The target is a site-specific, adenine-specific DNA methyltransferase, or possibly one domain of it. The site is a largely helical surface, edged by loops, that mixes hydrophobic and charged side chains.

Target sequence: MANKYQITNQKQLREAFWQFCDECGIDYTGKKTKFNLDLNMTFNDWKDGLQKDGVISDKLCFRALLY

The binder is a 126-residue nanobody, starting as: QVQLQESGGGLVAAGGSLRLSCAASGNSFSRYSYGWYRQAPGKERELVASIYLPFITDYADSVKGRFTISRDNAKNTVYLAMASLKPEDTAVYYCAAGRMTPKGGLRRYPSEYDYWGQGTQVTVSS

In silico complex, binder last:
Amino acid sequence: MANKYQITNQKQLREAFWQFCDECGIDYTGKKTKFNLDLNMTFNDWKDGLQKDGVISDKLCFRALLY
Amino acid sequence: QVQLQESGGGLVAAGGSLRLSCAASGNSFSRYSYGWYRQAPGKERELVASIYLPFITDYADSVKGRFTISRDNAKNTVYLAMASLKPEDTAVYYCAAGRMTPKGGLRRYPSEYDYWGQGTQVTVSS
């Protein structure tokens, strides 16, 4: 059976987050590898929405880190 | 604000293919999520497919495996590629747009979309 989740690992989730930032006009220049509190908080809120919509599993949502 | 214009509808034989286009004009095409809805006579408007990011999509069960939604930010256009068409797919197809939020969001009820196109008729003959 095919995996029902569209994003199944942390690398894919981070890549999707940066694309979301690009599309929403959120500037992350120079902040992909340097901790930024606002981006980290945005990531956590954003992935909760994806979990609610069934794009990612509960386990991936719990474990995933932007940094 | 976004204005949406569908095109590509028409008459097609069962088993055939069509590609619908939804041209978006106005500000910030990339800041919206999009959906395709359809409405047959006497029925409620129903979700066909939705797209959040190019690889985050969803489909109604009745079209899964036959229809593909995609978006091209460079052309400000959303597509619905329709294959293996059936007479049951006959409807007016609408493009809809809603602003992305920090919570992320894939599927939307029609009331959660802010902008709608005027629709394009797809008729599938047996």

Numbering is sequential along each chain, and residues belong to the binder unless marked as the target's. All structures and binding outcomes here are computed rather than measured, and may be mistaken.

## Step 1: CDR3

What does G104A+L106E do to the starting design, which cannot be placed reliably on the target?

Result: The variant is a poorer predicted binder. It too lacks a reliable placement, so contacts offer no explanation.

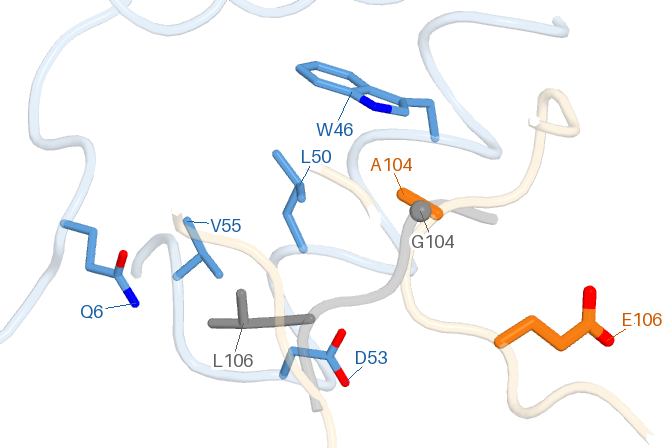
G104A+L106E, with old side chains gray, new ones orange, and target Gln6, Trp46, Leu50, Asp53 and Val55 blue. The close-ups each come from a single predicted structure, whose polar contacts are dashed; the discussion ignores those that don't recur across predictions.

## Step 2: CDR1 and CDR3

How does the same unplaced design respond to S30T+M100K?

Result: It becomes a far better predicted binder and the incumbent, the best design so far. Thr30 rests against target Glu23 and hydrogen-bonds to its backbone. Lys100 lies along target Phe20 and Cys24 and forms a salt bridge with that glutamate. Lysine's hydrocarbon stem and positive tip probably suit this hydrophobic patch beside an acid, though either substitution may contribute.

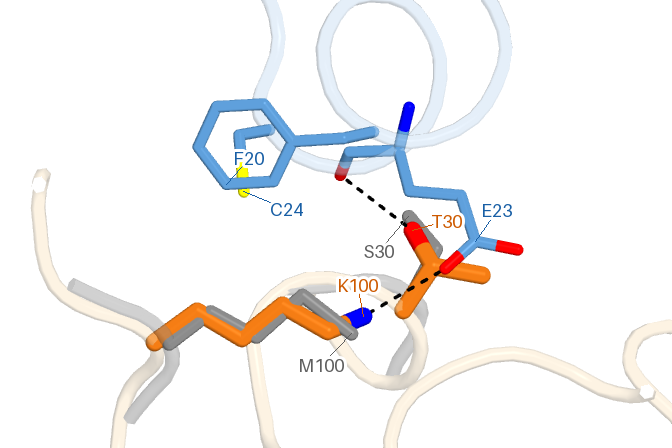
S30T+M100K with target Phe20, Glu23 and Cys24.

## Step 3: CDR2 and CDR3

Phe55 touches target Ala16 and Gln19, while Leu106 touches target Val55 and hydrogen-bonds through its backbone to target Asp53. What follows from F55N+L106Y?

Result: The pair is predicted to be tolerated, but is not kept. Asn55 only grazes target Gln6, whereas Tyr106 adds packing and another hydrogen bond at target Asp53. Loss and gain may cancel.

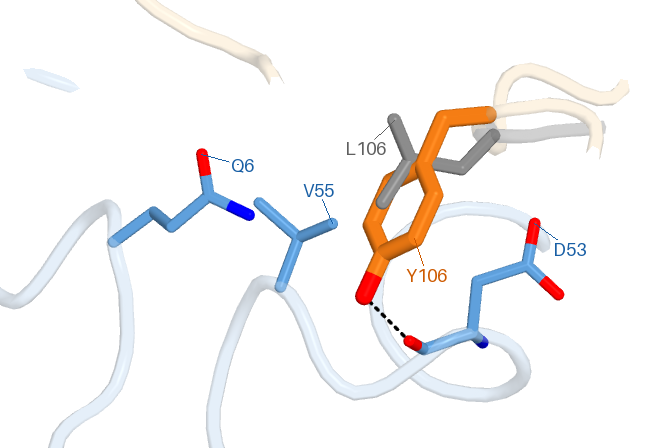
L106Y with target Gln6, Asp53 and Val55.

## Step 4: Positions 100 and 101

With Lys100 bridging to target Glu23 and Thr101 brushing target Phe20, how does K100P+T101S fare?

Result: It is predicted to be severely damaging, and no dependable binding geometry remains. Proline removes the charge and restricts the backbone, either of which could unsettle CDR3.

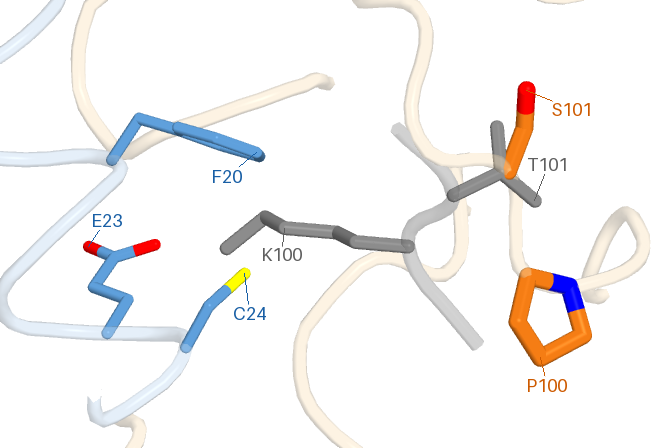
K100P+T101S with target Phe20, Glu23 and Cys24.

## Step 5: Position 109

Tyr109 in CDR3 has no lasting target contact. Does Y109R matter?

Result: This substitution is predicted to be advantageous and is kept. Arg109 makes no lasting contact either, although Leu53 now reaches target Glu23. The contacts give no direct explanation, but added positive charge may suit the acidic site.

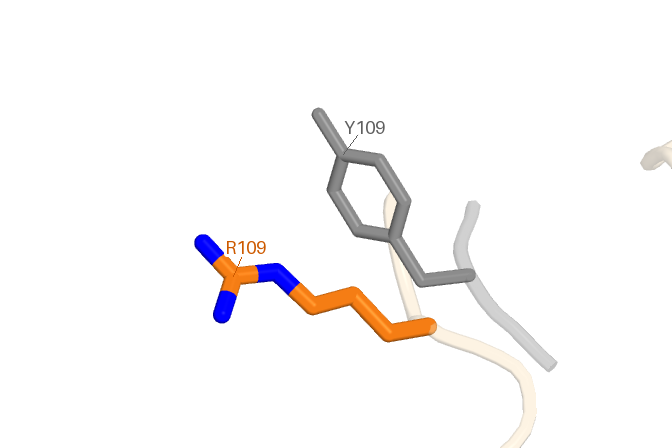
Y109R, with no target residue near enough to draw.

## Step 6: Positions 34 and 100

Tyr34 in CDR1 has no consistent target partner, and Lys100 still meets target Phe20, Glu23 and Cys24. What about Y34H+K100P?

Result: A far poorer predicted binder emerges, without a reliable placement. The proline shared with step 4 is the likely cause, though it is not tested alone.

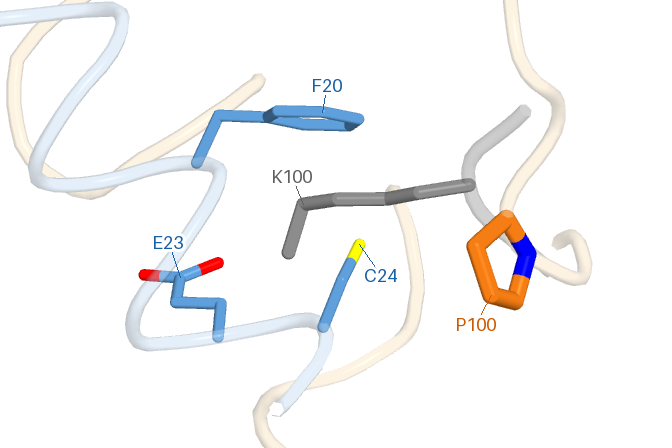
K100P with target Phe20, Glu23 and Cys24.

## Step 7: Positions 53 and 102

Leu53 in CDR2 sits against target Ala16, Phe20 and Glu23, and Pro102 in CDR3 shares a backbone hydrogen bond with target Trp46. What does L53T+P102D do?

Result: The pair is predicted to be strongly damaging. Thr53 only skims the surface, and Phe55 loses target Ala16. Asp102 keeps the backbone bond but lies near target Asp45, so repulsion probably compounds the lost packing.

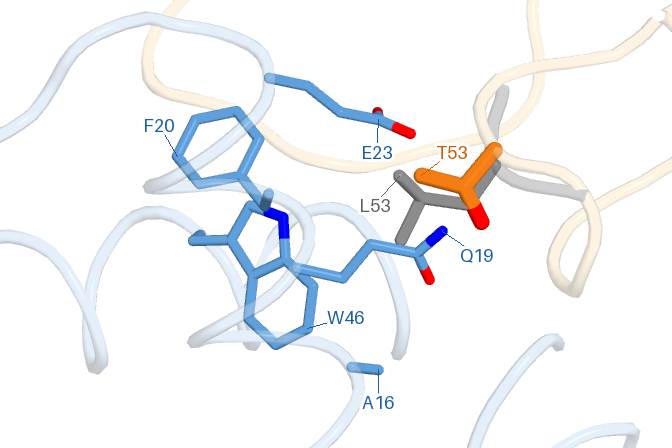
L53T with target Ala16, Gln19, Phe20, Glu23 and Trp46.

## Step 8: Positions 30, 31 and 104

Thr30 and Arg31 hydrogen-bond to the backbones of target Glu23 and Cys24 respectively, while Gly104 grazes the helix around target Gly49. How does T30N+R31W+G104H compare?

Result: It gives a poorer predicted binder. Asn30 and Trp31 still pack but lose both hydrogen bonds, His104 finds no steady partner, and Leu53 leaves target Glu23. These losses seem to outweigh new packing by Pro102 and Arg107.

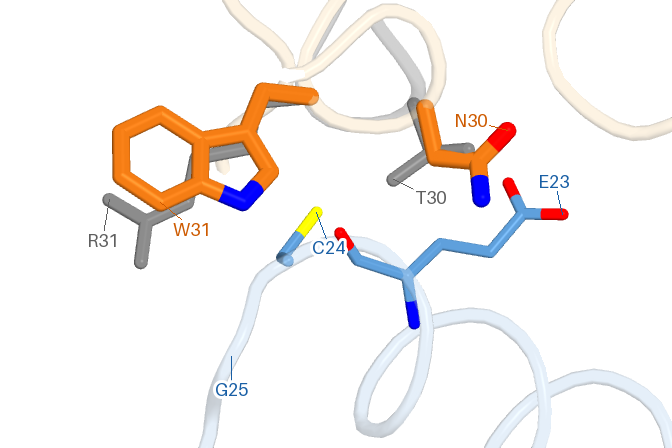
T30N+R31W with target Glu23, Cys24 and Gly25.

## Step 9: Positions 53, 57 and 102

Leu53 meets target Ala16, Phe20 and Glu23, and the backbones of Thr57 and Pro102 bond to target Gln6 and Trp46 respectively. What comes of L53E+T57D+P102G?

Result: The trio is predicted to be heavily damaging. Asp57 keeps its backbone bond, Gly102 loses its own, and Glu53 retains only target Phe20. Extra negative charge and a looser CDR3 are plausible causes.

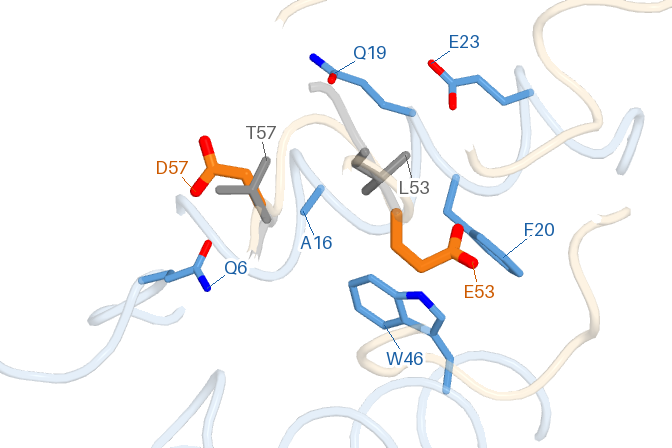
L53E+T57D with target Gln6, Ala16, Gln19, Phe20, Glu23 and Trp46.

## Step 10: Positions 30 and 100

Thr30 and Lys100 both engage target Glu23. What happens when T30S+K100M restores the starting residues?

Result: The variant is a far poorer predicted binder. Met100 still packs on the same patch but cannot form the salt bridge, and both CDR1 hydrogen bonds disappear. Packing alone apparently cannot replace these polar contacts.

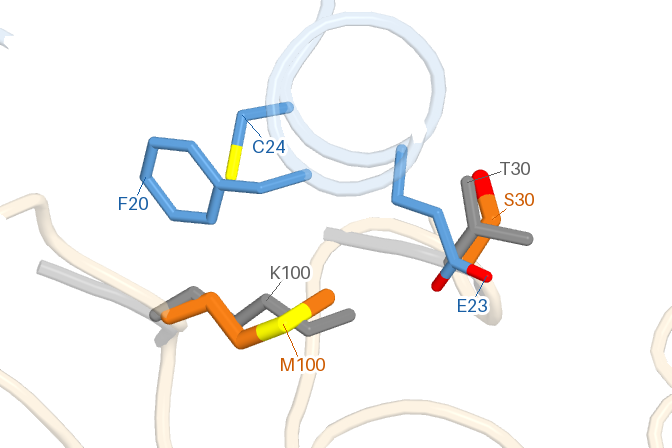
T30S+K100M with target Phe20, Glu23 and Cys24.

## Step 11: Positions 53, 106 and 107

Leu53 touches target Ala16, Phe20 and Glu23, Leu106 meets target Asp53 and Val55, and Arg107 has no steady partner. How does L53Q+L106Y+R107G fare?

Result: A better predicted binder takes over as incumbent. Gln53 hydrogen-bonds to the backbone of target Ala16 and touches target Gln19, Tyr106 lies against target Gly49, Leu50 and Asp53, and Gly107 stays free. Thr57 and Pro102 gain contacts, while Arg31, Tyr52 and Phe55 each lose one. Glutamine's long, neutral side chain may help, but its share cannot be separated.

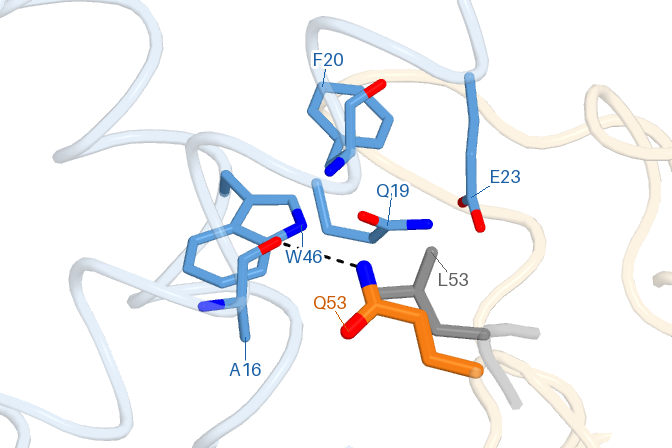
L53Q with target Ala16, Gln19, Phe20, Glu23 and Trp46.

## Step 12: Two arginines

Arg31 rests on target Cys24, and Arg109 now packs against target Asp53, forming a salt bridge. What does R31E+R109K change?

Result: Predicted binding is essentially unchanged, and the incumbent stays. Glu31 makes only glancing contact, while Lys109 preserves the salt bridge, suggesting that either positive residue serves there.

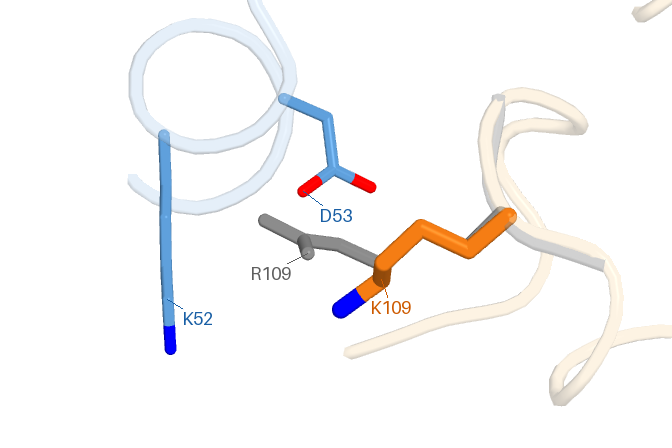
R109K with target Lys52 and Asp53.

## Step 13: Positions 102 and 112

In CDR3, Pro102 touches target Phe20 and Thr42 and bonds to target Trp46, while Glu112 sits near the like-charged target Asp53. What about P102H+E112D?

Result: The pair is predicted to be advantageous and carries forward. His102 keeps proline's contacts and adds target Asp45, and Tyr106 gains a hydrogen bond to the backbone of target Trp46. Asp112 remains near the same acid. The broader interface may explain the gain, though neither substitution is isolated.

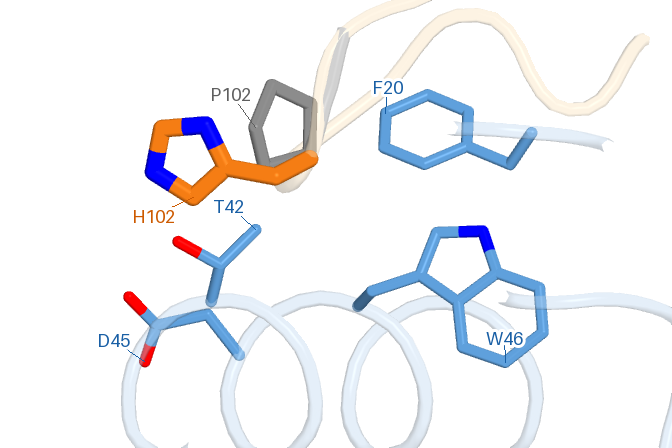
P102H with target Phe20, Thr42, Asp45 and Trp46.

## Step 14: Positions 53 and 108

Gln53 engages target Ala16 and Gln19, and Arg108 in CDR3 leans on target Asp53 and Val55. What follows from Q53E+R108L?

Result: This is a far poorer predicted binder that cannot be placed with confidence. Both substitutions make the nanobody more negative, which probably disfavors this acidic site.

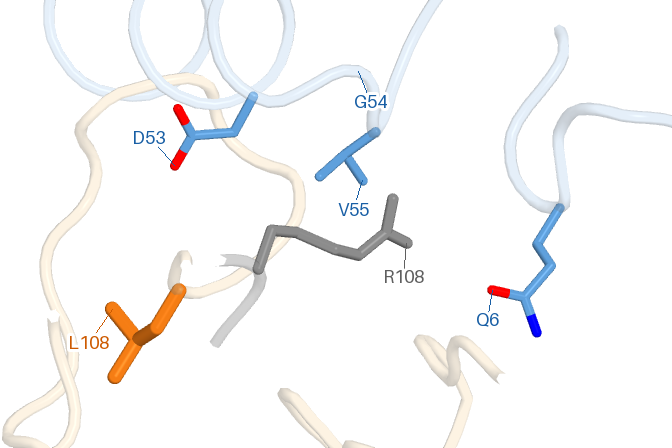
R108L laid onto the earlier design's pose, with target Gln6, Asp53, Gly54 and Val55.

## Step 15: Position 108

What does R108S alone do to the arginine's contact with target Asp53 and Val55?

Result: The substitution is predicted to be severely damaging, leaving the whole placement uncertain. Arginine's reach, its charge or both appear important, and neither serine nor leucine supplies them.

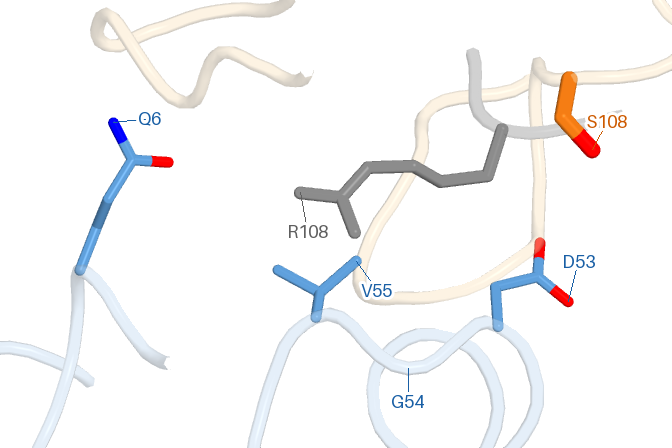
R108S laid onto the earlier design's pose, with target Gln6, Asp53, Gly54 and Val55.

## Step 16: Tyrosine at 53

Gln53 bonds to the backbone of target Ala16 and touches target Gln19. How does Q53Y compare?

Result: It yields a far poorer predicted binder. Tyr53 rests on target Glu23 instead, and Arg109 loses packing, although Phe55 and His102 gain some. The ring probably cannot reproduce glutamine's hydrogen-bond geometry.

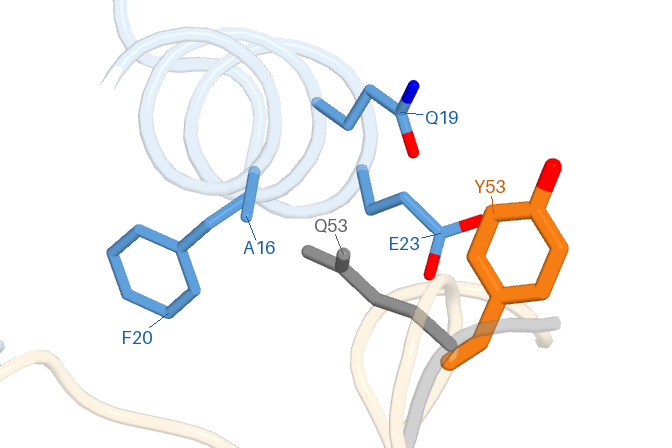
Q53Y with target Ala16, Gln19, Phe20 and Glu23.

## Step 17: Asparagine at 53

What if Q53N shortens the amide side chain that meets target Ala16 and Gln19?

Result: The change is predicted to be damaging, though less so than tyrosine. Asn53 touches only target Gln19, and new packing by neighboring residues does not compensate. It is probably too short to make the hydrogen bond.

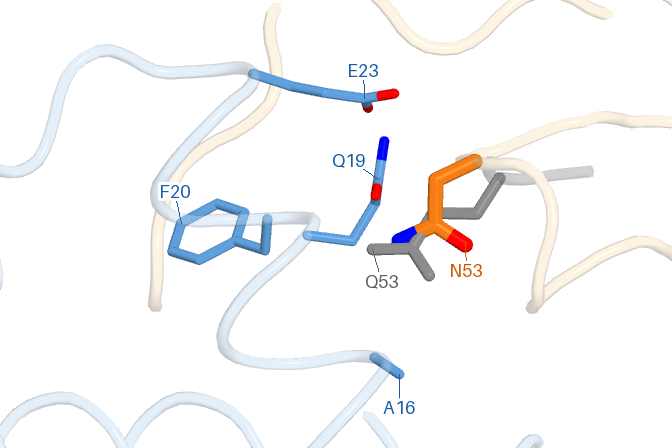
Q53N with target Ala16, Gln19, Phe20 and Glu23.

## What does this target want?

The best design is the incumbent from step 13, a far better predicted binder than the start, with a confidently modelled interface. It carries S30T+L53Q+M100K+P102H+L106Y+R107G+Y109R+E112D.

Final sequence: QVQLQESGGGLVAAGGSLRLSCAASGNSFTRYSYGWYRQAPGKERELVASIYQPFITDYADSVKGRFTISRDNAKNTVYLAMASLKPEDTAVYYCAAGRKTHKGGYGRRPSDYDYWGQGTQVTVSS

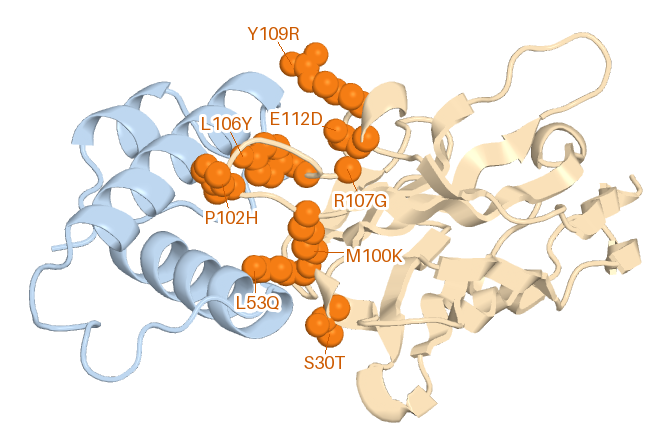
The final complex, with the target pale blue, the binder pale orange and side chains that differ from the start as orange spheres.

The predictions favor long, positive side chains beside two target acids. Lys100 and framework Arg71 pair with target Glu23, whose backbone bonds to Thr30. At target Asp53, Arg108 supplies packing, and arginine or lysine at 109 supplies a salt bridge.

Elsewhere they favor backbone hydrogen bonds combined with packing. Gln53 offers a neutral amide long enough to reach target Ala16, and Thr57 holds target Gln6. His102 and Tyr106 both bond to target Trp46 while laying rings against the helical surface.

The predictions argue against replacing Arg108 with serine, or Gln53 with a shorter amide or a bulky ring. On evidence from combined substitutions only, they also disfavor proline or methionine at 100, acids at 53 or 102, and glycine at 102.